Biochemist: The target is a DUF4826 domain-containing protein: MTQEQTQPEQSKELTPEEHAQAQQQSAIWQRECFQSAQKHLAEKGILPKTLIEKESRFIAPLCALWKFKAQTGKNYWVITGRLPTDHAQDTAAENPRDALRYFSLQWQLKADQIMQSGNLDKTQVDFANLLVNRAHGLYEMYERDHLWVNEAS

The starting nanobody is: EVQLVESGGGLVKPGGSLRLSCAASGRTSSIIAMAWFRQAPGKEREFVSAIEGFGRTNYADSVKGRFTISRDNAKNSLYLQMNSLRAEDTAVYYCAALTVNEIGNKWDLADYWGQGTLVTVSS

Structural biologist: Every structure and outcome here comes from prediction, and none from measurement.

Biochemist: Numbering sequentially along each chain, the first step is W107E in the binder's CDR3. The tryptophan lies against target L62, R82, R134, G137 and M141. What happens?

Structural biologist: The change is predicted to be very harmful, leaving no reliable binding pose. Glutamate probably cannot replace the broad ring covering this largely helical patch, even with arginines nearby.

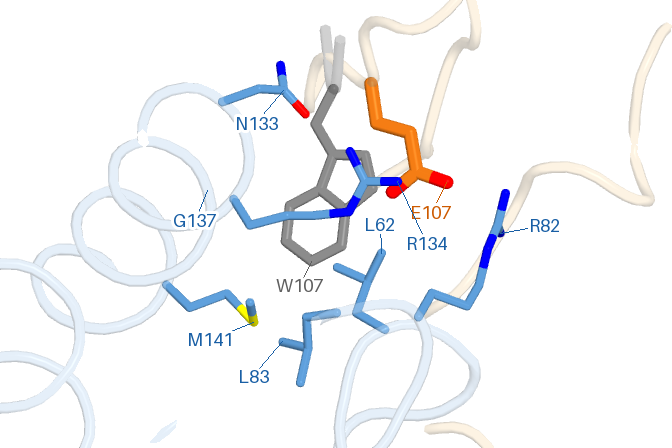
W107E, with the old side chain gray, the new one orange, and target residues including L62, R134 and M141 blue. Throughout, dashed lines are the polar contacts of just the one model drawn; the discussion ignores those that don't recur across predictions.

Biochemist: Next door, binder K106 rests on target N133. What about K106A?

Structural biologist: That is predicted to be harmless, though no gain, so lysine stays. Alanine only grazes target N133 and R134, suggesting that the long side chain contributes little.

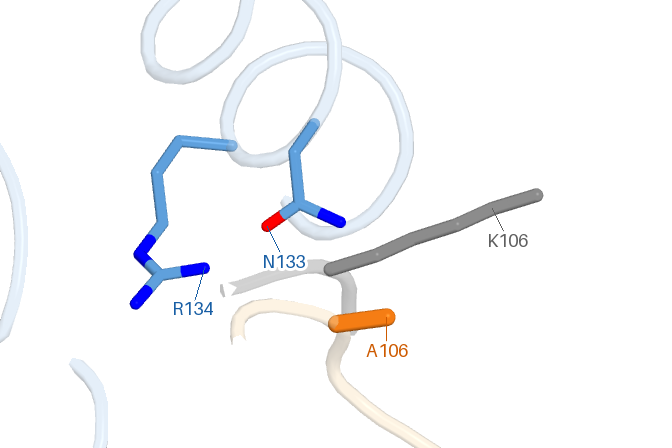
K106A beside target N133 and R134.

Biochemist: L98, also in CDR3, sits against target R144 and L147. How does L98Y fare?

Structural biologist: It is expected to be a much weaker binder. No convincing pose emerges, but the larger, rigid ring may not fit where leucine does.

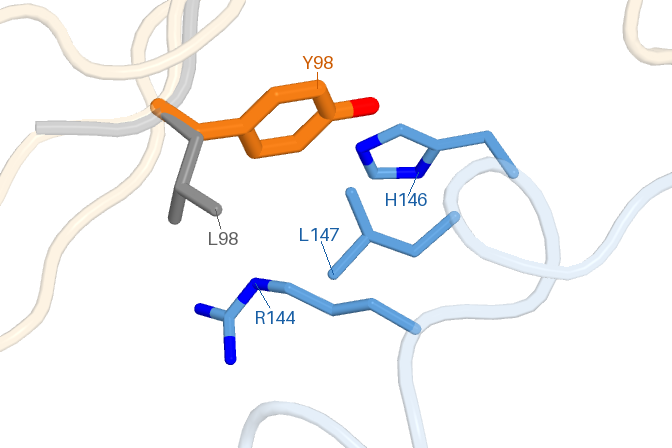
L98Y laid onto the earlier pose, with target R144, H146 and L147.

Biochemist: Binder E102 forms salt bridges with target R82 and R134. What does E102S do?

Structural biologist: It is expected to reduce affinity sharply, and the binder's placement becomes uncertain. Short, neutral serine presumably cannot replace the charge pairing.

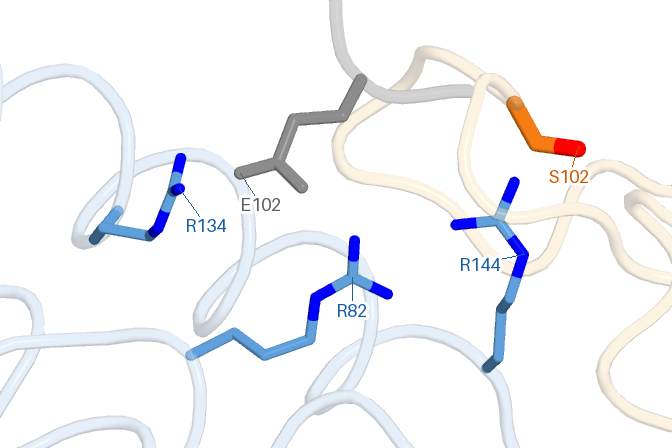
E102S laid onto the earlier pose, with target R82, R134 and R144.

Biochemist: And E102T, facing those same arginines?

Structural biologist: The modelled interaction gets weaker than in the running best, again without a dependable pose. Threonine also lacks glutamate's reach and charge, the likely common problem.

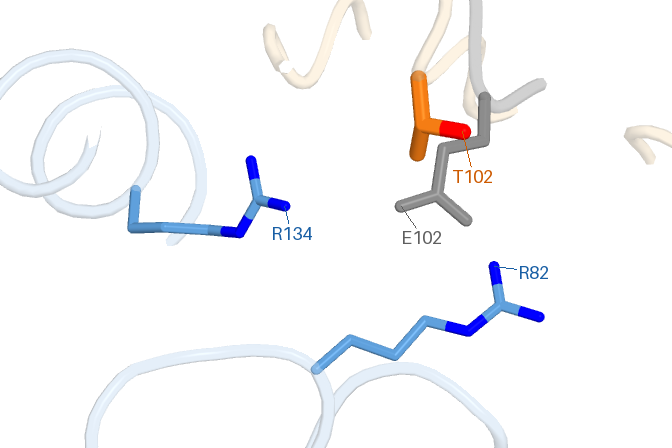
E102T near target R82 and R134.

Biochemist: D111 in CDR3 touches target R144 and makes a salt bridge with it. What comes of D111G?

Structural biologist: The modelled interaction gets much weaker, and the binder cannot be placed reliably. Losing the charge pair probably matters, and glycine may also loosen the loop.

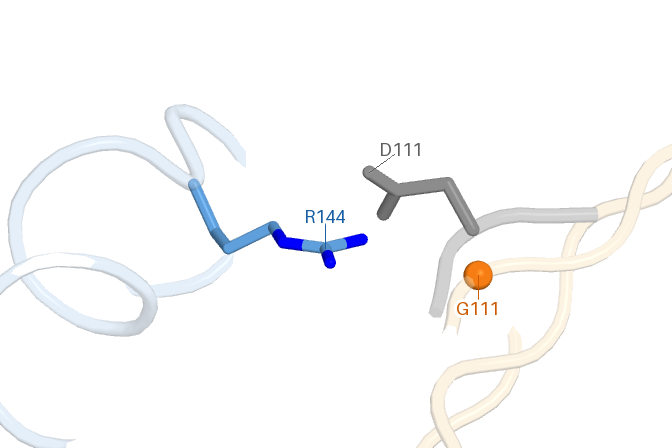
D111G next to target R144.

Biochemist: Binder L109 leans on target M141. What about L109S?

Structural biologist: Predicted affinity is about unchanged, so the starting design remains the running best. The pose shifts, and serine hydrogen-bonds to target E140 and R144. Binder F54 gains contact with target F58, while binder W107 loses target M141. These gains and losses may cancel.

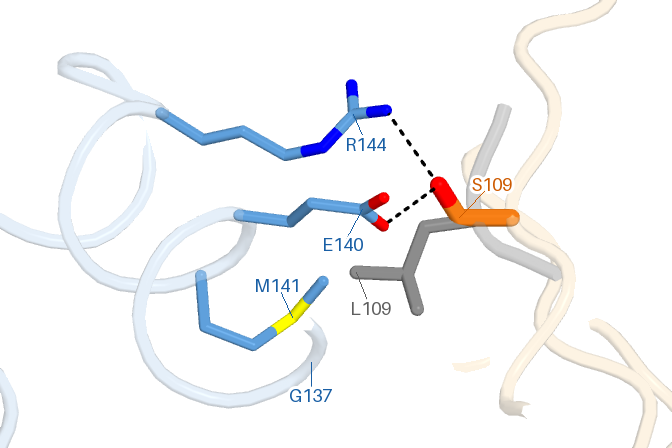
L109S among target G137, E140, M141 and R144.

Biochemist: What if that leucine on target M141 becomes aromatic, with L109F?

Structural biologist: This is predicted to be very helpful, and it becomes the running best. Phenylalanine spreads across target L62, G137, E140 and M141, probably filling space that leucine leaves open. In CDR2, binder R56 and N58 gain hydrogen bonds to the backbone of target L147 and H146, respectively. Binder E102 loses its salt bridge to target R82, so that pairing appears dispensable.

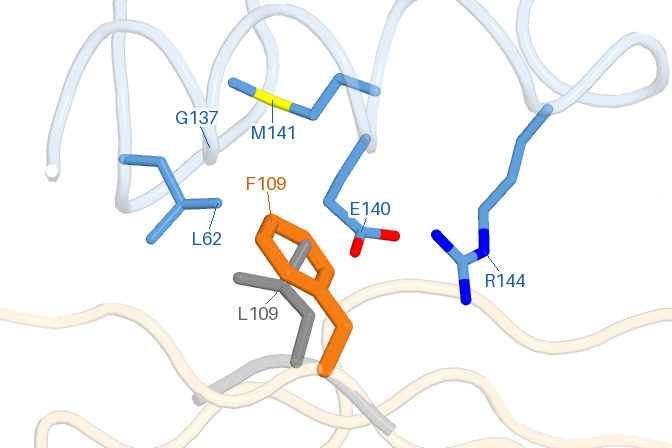
L109F with target L62, G137, E140 and M141.

Biochemist: With L109F carried forward, binder L98 contacts target R144. How does L98E do?

Structural biologist: It is expected to reduce affinity greatly. Glutamate makes a salt bridge with target R144 and a hydrogen bond with target H146, yet binder R56 and N58 lose their bonds to the target backbone. Attractive local contacts may come at the expense of the wider fit. Together with tyrosine, this suggests a need for a nonpolar side chain of moderate size.

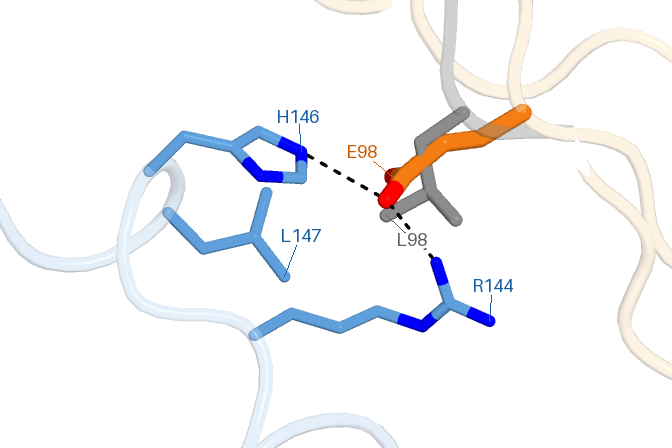
L98E beside target R144, H146 and L147.

Biochemist: Y59 in CDR2 only brushes target V149 and N150. What does Y59L bring?

Structural biologist: It is predicted to be harmless, and the running best stays as it is. Leucine just skims target V149, so neither side chain seems to bear much load.

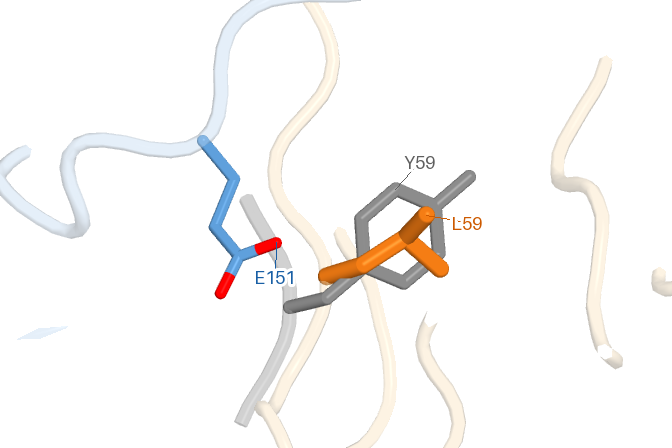
Y59L with target E151.

Biochemist: Binder F109 covers target L62, G137, E140 and M141. What about F109W?

Structural biologist: That variant is expected to be a weaker binder. Tryptophan touches the same residues, but binder F54 loses target Q30 and binder W107 loses target L83. The extra bulk may nudge the rest of the interface out of place.

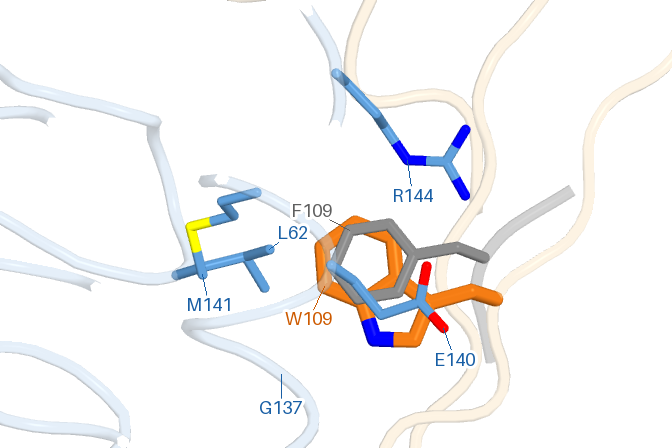
F109W among target L62, G137, E140 and M141.

Biochemist: In the running best, binder W107 meets target L62, R82, L83, R134, G137 and M141. What happens with W107R?

Structural biologist: The modelled interaction gets far weaker, with no trustworthy pose. The change removes the aromatic surface and probably brings positive charge too near the target's arginines.

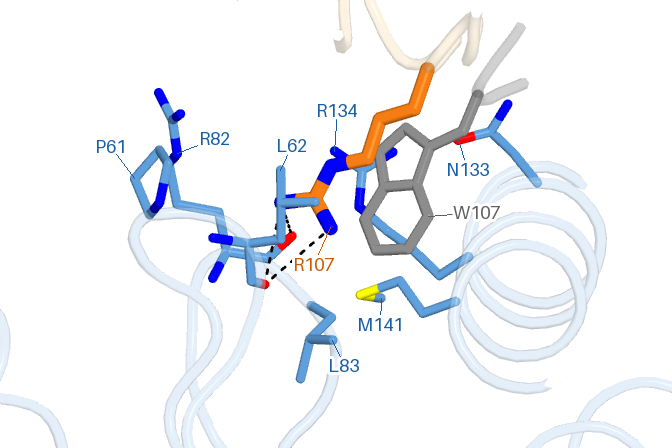
W107R with target L62, R82, L83, R134 and M141.

Biochemist: Binder N58 hydrogen-bonds to target N150 and the backbone of target H146. How does N58I fare?

Structural biologist: It is predicted to be harmful. Isoleucine settles against target V149, but its side chain cannot form hydrogen bonds, which likely explains the cost. Binder R56 also loses its bond to the backbone of target L147, and binder F54 loses target Q30.

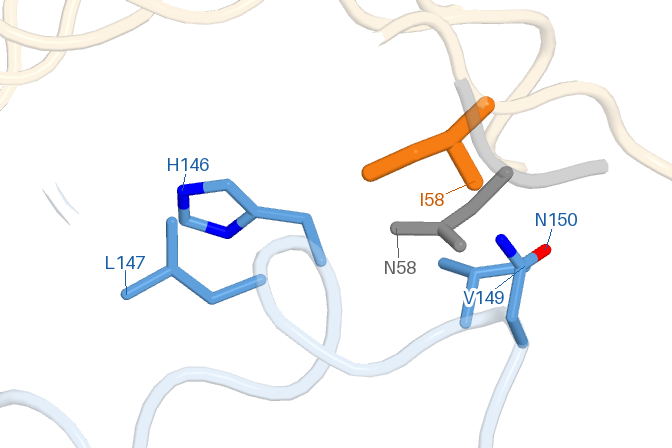
N58I near target H146, L147, V149 and N150.

Biochemist: Back at the tryptophan spanning the patch around target L62, R134 and M141, what does W107L do?

Structural biologist: It is expected to reduce affinity. Leucine retains only target R134. Binder E102 regains its salt bridge with target R82, while binder N58 loses its bond to the backbone of target H146. Hydrophobicity alone seems insufficient without the ring's breadth.

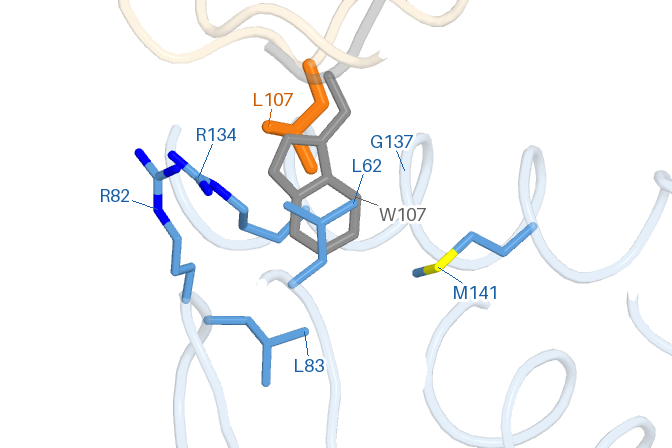
W107L with target L62, R82, R134 and M141.

Biochemist: And N58L, replacing the asparagine that bonds to target H146 and N150?

Structural biologist: The modelled interaction gets weaker. Leucine makes only glancing contact with target H146, L147 and N150. Binder L98 picks up target L147 and binder F109 picks up target R144, but binder R56 loses its bond to the target backbone and binder W107 loses target L83. As with isoleucine, the missing polar amide is a plausible cause.

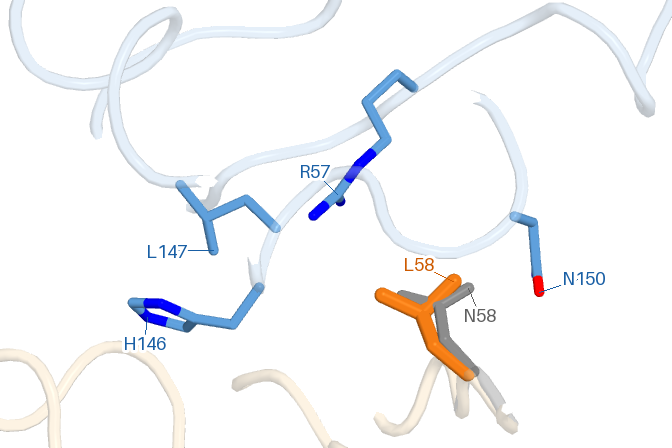
N58L, with the old binder laid onto the new pose, near target R57, H146, L147 and N150.

Biochemist: F54 in CDR2 lies against target S26, W29, Q30 and A60. What about F54L?

Structural biologist: It is expected to enhance affinity, and it becomes the running best. Leucine keeps target A60 and trades the helix contacts for target F58 on a strand. The smaller side chain may sit more comfortably there, though the contacts alone do not explain the gain.

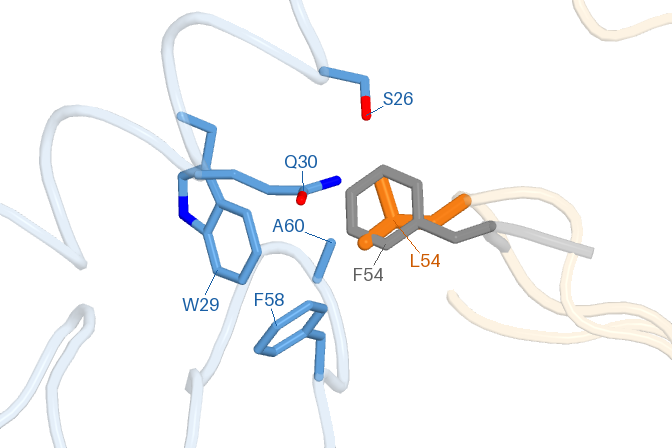
F54L among target S26, W29, Q30, F58 and A60.

Biochemist: Where does that leave the design?

Structural biologist: The overall best carries F54L+L109F. It has a confidently predicted interface and is expected to be a much stronger binder than the start.

Its sequence is: EVQLVESGGGLVKPGGSLRLSCAASGRTSSIIAMAWFRQAPGKEREFVSAIEGLGRTNYADSVKGRFTISRDNAKNSLYLQMNSLRAEDTAVYYCAALTVNEIGNKWDFADYWGQGTLVTVSS

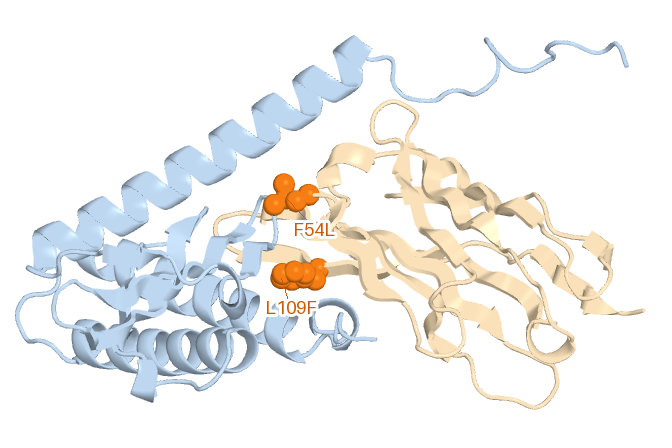
The whole final complex, with the target pale blue, the binder pale orange and the side chains of F54L+L109F as orange spheres.

Biochemist: So what does this target want from a binder?

Structural biologist: The predictions favor a CDR3 that lays aromatic rings over the patch around target L62, G137 and M141, with tryptophan at binder position 107 and phenylalanine at 109. Around them, they favor acidic binder residues E102 and D111, paired with target R134 and R144 respectively, and leucine at binder position 98.

In CDR2, they favor leucine over phenylalanine at 54, and asparagine over isoleucine or leucine at 58. The reason at 58 is less certain, because the final model shows it against target V149 without its earlier hydrogen bonds. Binder positions 59 and 106 look tolerant, on the evidence of one change each.

In the binder, the predictions argue against shrinking or charging 107, removing the acids at 102 and 111, putting a ring or an acid at 98, and enlarging 109 beyond phenylalanine.